# Mutating a minibinder against a Curtobacterium TetR family protein

The starting design is a 75-residue minibinder against a TetR family transcriptional regulator C-terminal domain-containing protein from an unclassified Curtobacterium.

Target sequence: SLASSADTSVDGADYYRSAYRRFRETIRAGLTADVRDGREPATMDPVRGAKQLLALYDGLRLQSLLTADTDVVDEFDRAATRMRRGWSEQYEQPTYWDIPIAPRT

Starting design: RSLREIRRIFREETGQSDMDFMFLLLLVRSEGGRDSEVSPDKFIRVLESYTKEELQRMFGDDGIERFVEALRRLR

Computed backbone of the complex, before any changes:
């Protein structure tokens, strides 16, 4: 038979990677539509936004498994709201490592 | 209506966890603009953009339909 059990283990890993990418693409597409339709400024970065929203979701899910004191729904909504406001802003990498360390003033 | 009320209705109608609600909130927050508060109408529109088969895959039972009907009564 051409249906080999060795192929199913490789297909399984590819399936999960594909499903994750498709989910992230769904998020990105929604954010892109917001820009296209004028609900977000043209400077909003849908690719970065989708990555960050999904990372937030994954992180809060992990925290809920490790602590009982996190309202993950409230924390997600607060963080997502603030993140969206920041995705259209120009990011400047901090350079404070280049600033000389001065004695106490 | 507050997000807290929508969350309560989701739990009552579907019996599902805050994790499942956070997944739904992710879908809702990924479109429709940067509104800081999300209305029952927005939840309804997002859920109606999926087929019955897609909703069953994501949420697993008929409770989502009851949730949508309950939200319609709120607006």
């Amino acid at each position: 038979s051409l249906a080999s059990s060795a192929d199913t283990s490789v297909d399984g890993a590819d399936y999960y990677r594909s499903a994750y990418r498709r989910f992230r693409e769904t998020i990105r597409a929604g954010l892109t539509a917001d820009v296209r339709d004028g609900r977000e400024p043209a400077t909003m970065d849908p690719v970065r936004g989708a990555k960050q929203l999904l990372a937030l979701y994954d992180g809060l899910r992990l925290q809920s498994l490790l602590t009982a004191d996190t309202d993950v729904v409230d924390e997600f909504d607060r963080a997502a709201t603030r993140m969206r406001r920041g995705w259209s802003e120009q990011y400047e990498q901090p350079t404070y490592w280049d600033i000389p360390i001065a004695p106490r003033t | 209506r507050s997000l807290r009320e929508i969350r309560r209705i989701f739990r009552e109608e579907t019996g599902q966890s805050d994790m499942d609600f956070m997944f739904l909130l992710l879908l809702v927050r990924s479109e429709g603009g940067r509104d800081s508060e999300v209305s029952p109408d927005k939840f309804i529109r997002v859920l109606e953009s999926y087929t019955k088969e897609e909703l069953q895959r994501m949420f697993g039972d008929d409770g989502i339909e009851r949730f949508v009907e309950a939200l319609r009564r709120l607006r």

Binder helix 2 supplies most of the interface. Its M22, F23, L25 and L26 cover a largely hydrophobic surface that includes target F23, I27, L53, Y57 and F76. Binder R7 and R29 form salt bridges with target D71 and D77, respectively, and the loop after helix 2 reaches target D34, E40 and R84.

All structures and outcomes here are computed, with no laboratory measurement behind them. Each step mutates the parent sequence, meaning the best binder so far.

## Helix 2 and its surroundings

Step 1 evaluates Y50V, and the resulting binder is predicted to be looser than the parent sequence. Binder Y50 only grazes target T26, and valine makes no lasting contact. Binder R34 also stops packing against target E40, so the effect may be indirect.

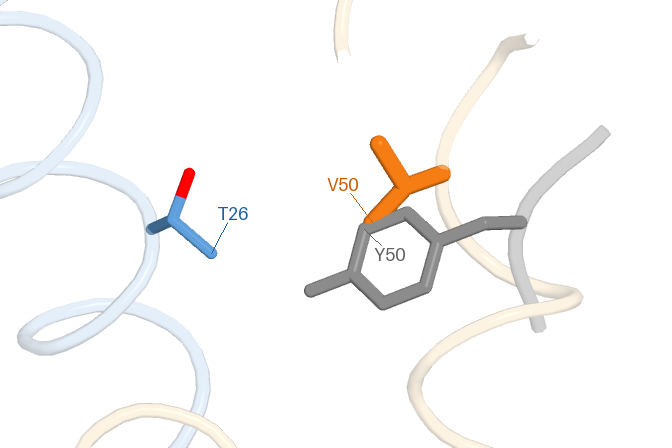
Y50V beside target T26, with the old side chain gray, the new one orange and target residues blue. In every panel, a dashed line is a polar contact in that particular model; the discussion ignores those that don't recur across predictions.

In step 2, R7Y/L25Y/G32S is predicted to bind far worse than the parent sequence. The variant has no reliable placement on the target. Tyrosine cannot keep the salt bridge from binder position 7 to target D71, but no mutation can be singled out.

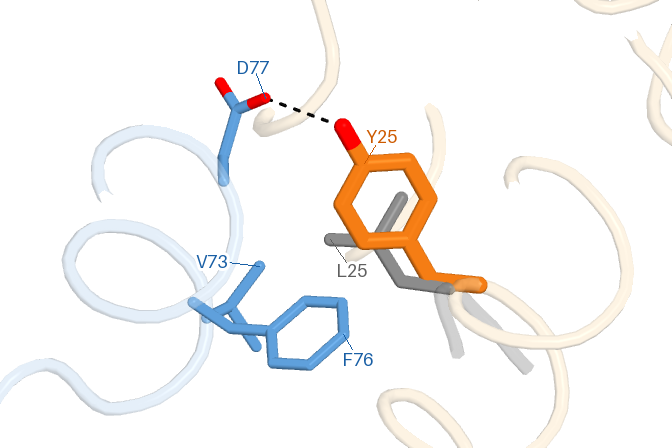
L25Y with target V73, F76 and D77.

When step 3 applies L25R/E31S/G33A, binding is expected to weaken greatly. The model again cannot place the binder with confidence. Arginine puts a charge where leucine lay against target F76, and alanine may restrict the loop; either could contribute.

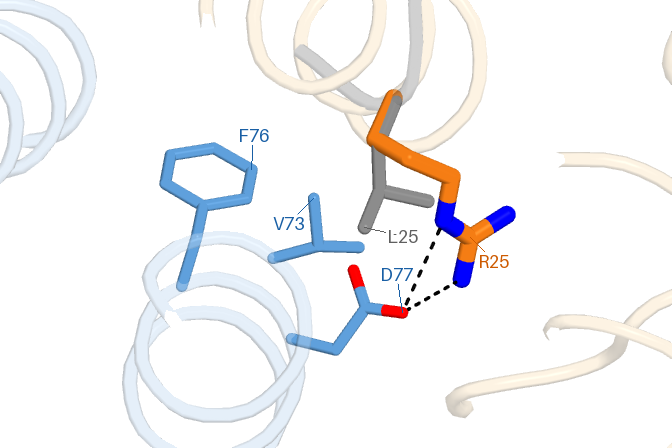
L25R with target V73, F76 and D77.

Step 4 tests L3K/R7Y/F21N, giving a much looser predicted binder with an uncertain pose. In the parent sequence, binder L3 rests on target D77, R7 pairs with target D71, and R7 and F21 cover target V73. Disturbing this whole edge at once plausibly costs too much.

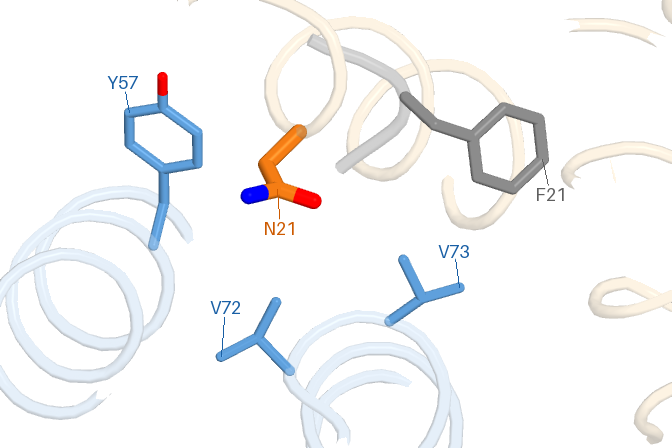
F21N, laid onto the earlier design's pose, with target Y57, V72 and V73.

In step 5, L25N/E31D/R34S is predicted to bind far worse, and no dependable pose emerges. Short polar side chains may be poor substitutes for binder L25 against target F76 and binder R34 against target E40 and R84. The starting design remains the parent sequence.

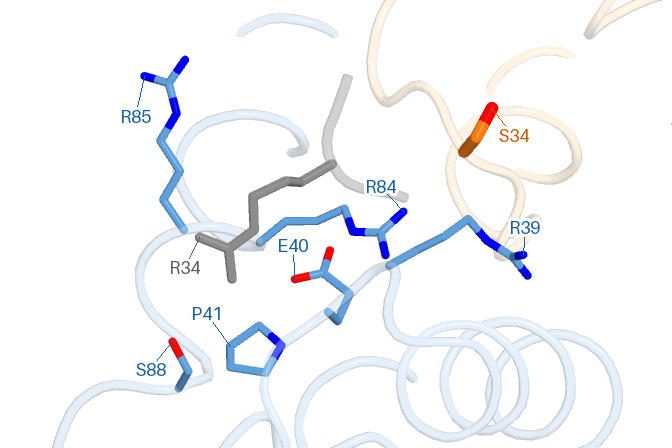
R34S, laid onto the earlier design's pose, with target R39, E40, P41, R84, R85 and S88.

## The face toward target D77 and R84

When step 6 applies F23Q/L25Y/R29F, binding is expected to strengthen, and this variant becomes the parent sequence. Binder Q23 keeps the contacts with target F23 and Y57. Binder Y25 still lies against target F76 and D77 and adds a hydrogen bond to D77.

Binder F29 gives up the salt bridge to target D77 but packs against target L53, A80, T81 and R84, retaining the backbone hydrogen bond to R84. The ring probably fills a nonpolar recess while tyrosine gives the aspartate a new partner, although this step cannot divide the credit.

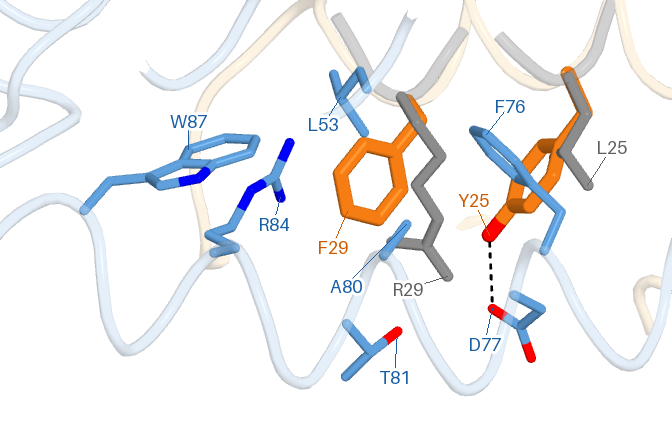
R29F and L25Y with target L53, F76, D77, A80, T81, R84 and W87.

Step 7 evaluates F29W, and the resulting binder is predicted to be far looser than the new parent sequence. Tryptophan reaches target W87 but loses target T81 and the backbone hydrogen bond to R84. Binder S30 and R34 also lose contact with target L31 and P41, respectively, suggesting that the larger ring displaces its neighbors.

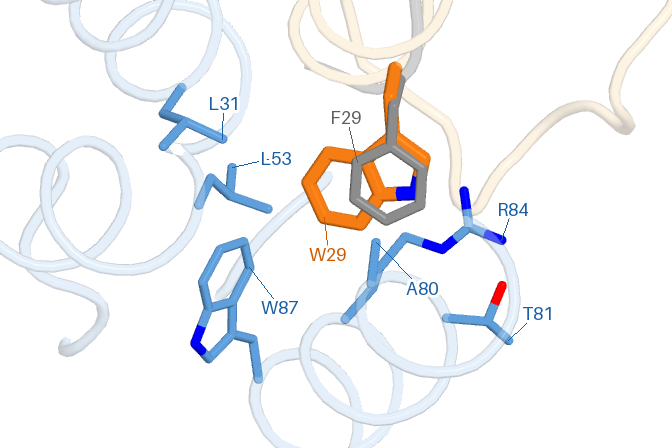
F29W with target L31, L53, A80, T81, R84 and W87.

## The region around target R61

In step 8, M19A is predicted to bind better than the parent sequence and is carried forward. Methionine touched target R61, S64 and V72; alanine keeps only R61 and adds a backbone hydrogen bond to it. Binder D20 now forms a salt bridge with that arginine, and binder M22 packs against it. Removing bulk apparently lets target R61 settle against the helix.

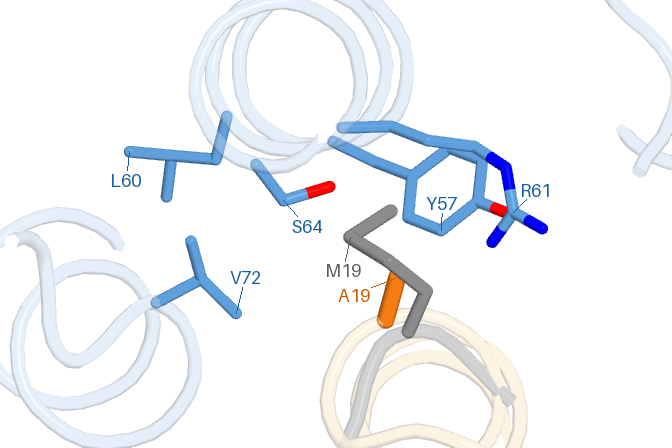
M19A with target Y57, L60, R61, S64 and V72.

When step 9 applies M22A/D35R/M58L, binding is expected to weaken. Binder A22 lacks methionine's reach to target L60, R61 and F76, and the hydrogen bond and salt bridge to target R61 disappear. Binder R35 pairs with target D77 and binder L58 touches target F23, but these gains seem not to offset the losses.

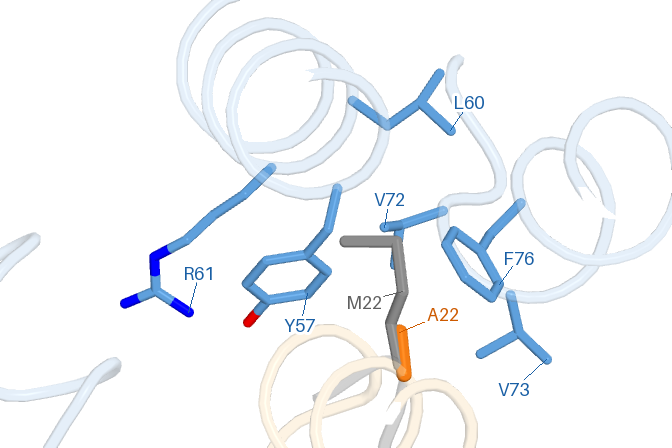
M22A with target Y57, L60, R61, V72, V73 and F76.

Step 10 tests R7L/D18N/M22H, giving a far looser predicted binder. Binder H22 keeps most of methionine's neighbors and hydrogen-bonds to the backbone of target Y57, but binder positions 19, 20 and 22 all lose target R61. Binder L7 forfeits the salt bridge to target D71. Binder N18 removes a like charge near that aspartate, which evidently does not compensate.

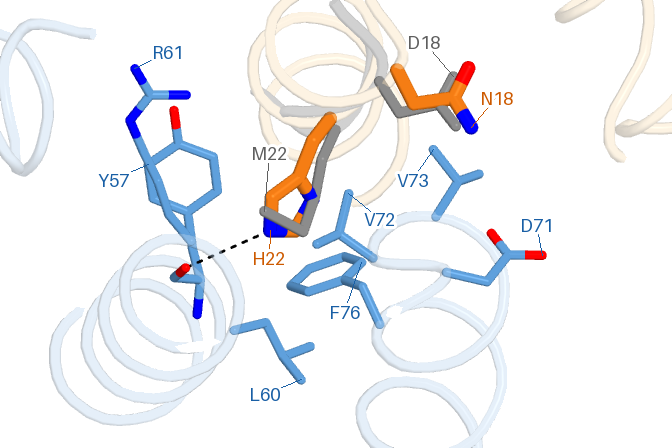
M22H and D18N with target Y57, L60, R61, D71, V72, V73 and F76.

## The loops and the end of helix 2

In step 11, F21L/E31Y/Y50H is predicted to bind about as well as the parent sequence, which is retained. Leucine covers target V73 as phenylalanine did, so a ring seems unnecessary there. Binder Y31 and H50 only brush target D34 and T26, respectively.

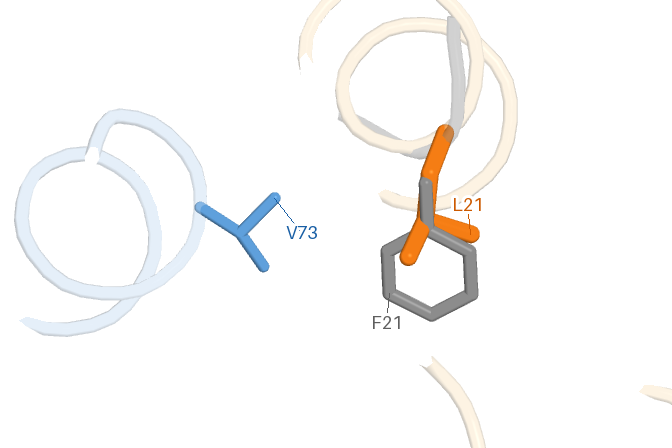
F21L with target V73.

When step 12 applies G33A, binding is expected to weaken. The binder backbone keeps its hydrogen bond to target R84 but loses the one to target D34, and binder R34 parts from target E40 entirely. Glycine probably permits a loop shape that a methyl group disfavors.

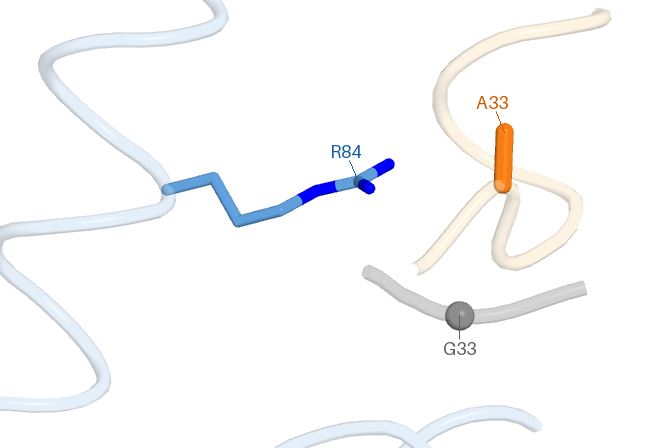
G33A with target R84, the old binder laid onto the new pose.

Step 13 evaluates L26I/S30F/G32T, and the resulting binder is predicted to be much looser. Binder F30 touches more of the target than serine did, but binder I26 and F29 lose target L53, binder Y25 loses target F76, and binder T32 lacks glycine's hydrogen bond to target D34. Added bulk may push the helix out of its seat.

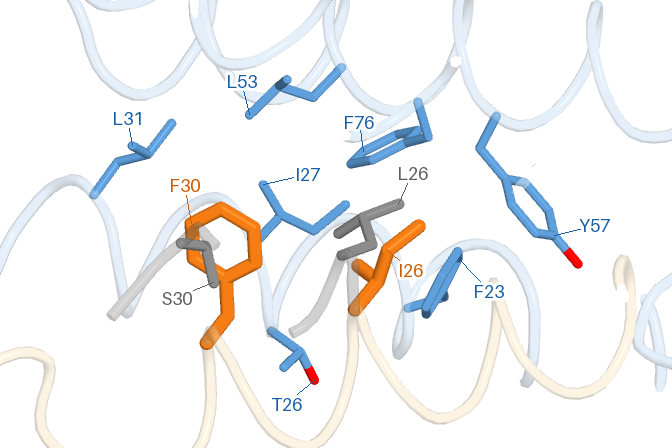
L26I and S30F with target F23, T26, I27, L31, L53, Y57 and F76.

In step 14, S30G/R34D/Y50L is predicted to bind far worse than the parent sequence. Glycine gives up serine's packing against target I27 and L31, and leucine does not hold target T26. Aspartate at binder position 34 loses all of arginine's contacts, including the salt bridge to target E40, which it would tend to repel.

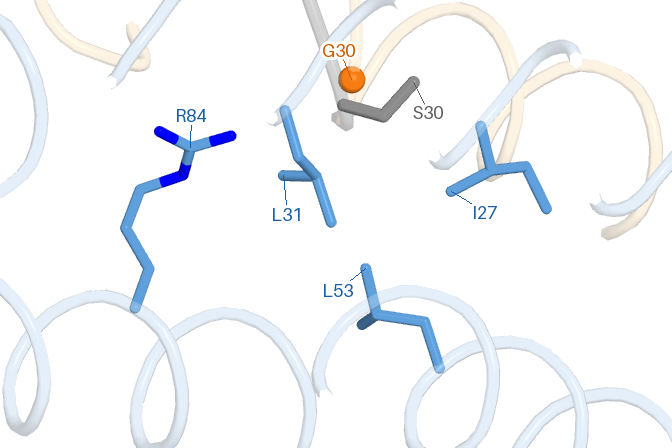
S30G with target I27, L31, L53 and R84.

## The central face of helix 2

When step 15 applies A19T/M22W/S30H, binding is expected to weaken greatly. The binder cannot be placed reliably, so the new contacts are unknown. All three mutations enlarge side chains that already meet the target, making crowding a plausible cause.

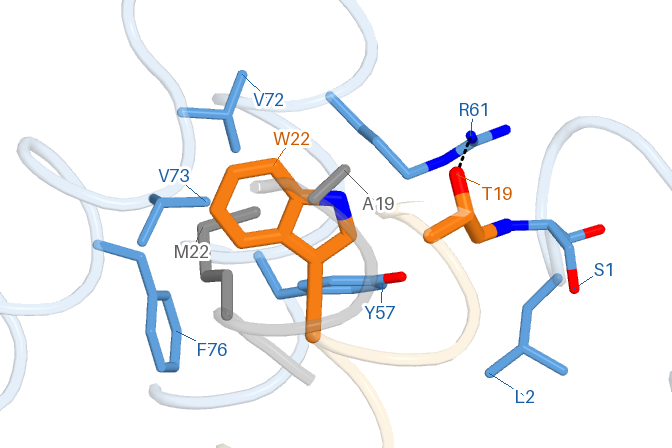
M22W and A19T with target S1, L2, Y57, R61, V72, V73 and F76.

Step 16 tests A19L/D20V/L26F, giving a looser predicted binder. Binder L19 touches target R61, S64 and V72, as methionine once did, but loses the backbone hydrogen bond to R61, while binder V20 cannot form the salt bridge. Binder F26 keeps leucine's contacts and adds target L54, so the losses at R61 are the likelier cause.

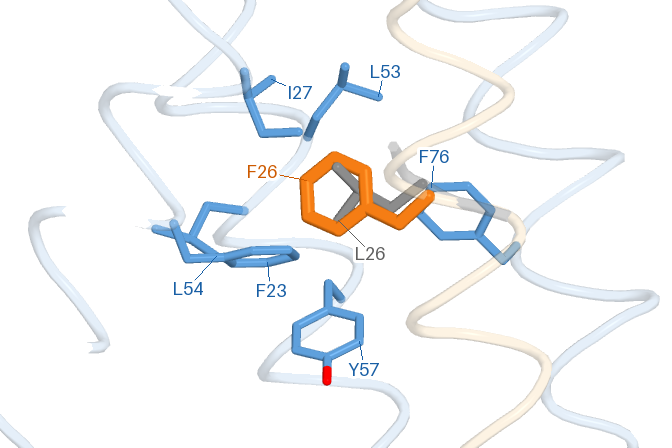
L26F with target F23, I27, L53, L54, Y57 and F76.

In step 17, L3V/Y25H/L27A is predicted to bind far worse, with no trustworthy pose. Binder L3 hardly touches the target in the parent sequence. Shortening binder Y25, against target F76 and D77, and binder L27, against target F23, probably matters more.

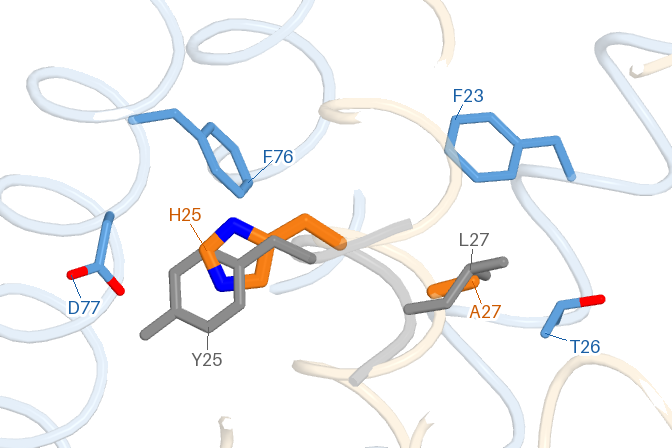
Y25H and L27A with target F23, T26, F76 and D77.

When step 18 applies Y25L, binding is expected to weaken greatly. Leucine still meets target F76 but loses both the packing and the hydrogen bond to target D77. Polar links to target R61, D34 and E40 also break. This single reversion shows that the parent sequence depends on tyrosine in the model, perhaps because binder R29 is no longer there to engage target D77.

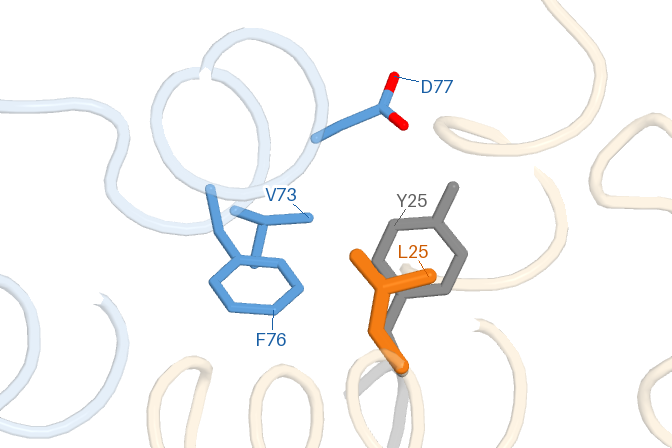
Y25L with target V73, F76 and D77.

## The whole interface

The best design comes from step 8 and carries M19A/F23Q/L25Y/R29F. Its interface is modelled with confidence, and it is predicted to bind far better than the starting design.

Final design: RSLREIRRIFREETGQSDADFMQLYLLVFSEGGRDSEVSPDKFIRVLESYTKEELQRMFGDDGIERFVEALRRLR

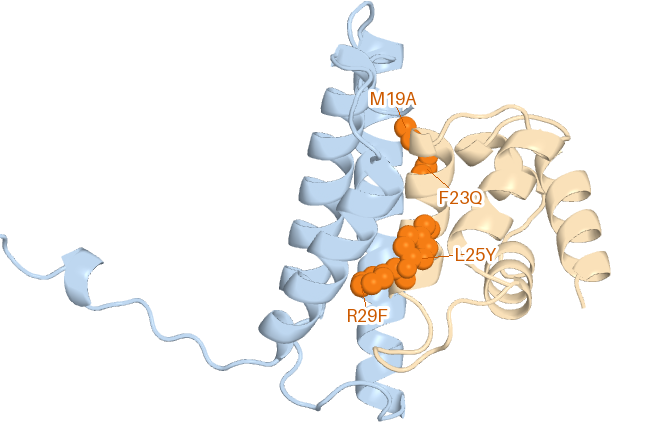
The final complex, with the target pale blue, the binder pale orange and side chains that differ from the start as orange spheres.

The predictions favor a helix whose side chains fit the target's hydrophobic surface closely. Binder M22 and L26 form the center, covering target Y57, F76 and their neighbors, although both positions are varied only alongside other mutations. The clearest preferences come from single mutations. Binder position 25 favors tyrosine over leucine, reaching both target F76 and D77. Position 29 favors phenylalanine over tryptophan against target L53, A80, T81 and R84. Position 19 favors a small alanine, which appears to let binder D20 pair with target R61, and position 33 favors glycine in the loop.

Around this center, the favored design keeps salt bridges from binder R7 to target D71 and from binder R34 to target E40, along with a small S30 and a flexible G32. Binder positions 21 and 31 appear tolerant, while position 50 accepts histidine in one combination but disfavors valine. The predictions argue against added bulk at binder positions 19, 29 and 33, and probably at 30, and against trading the polar links to target R61, D77 and E40 for extra packing elsewhere.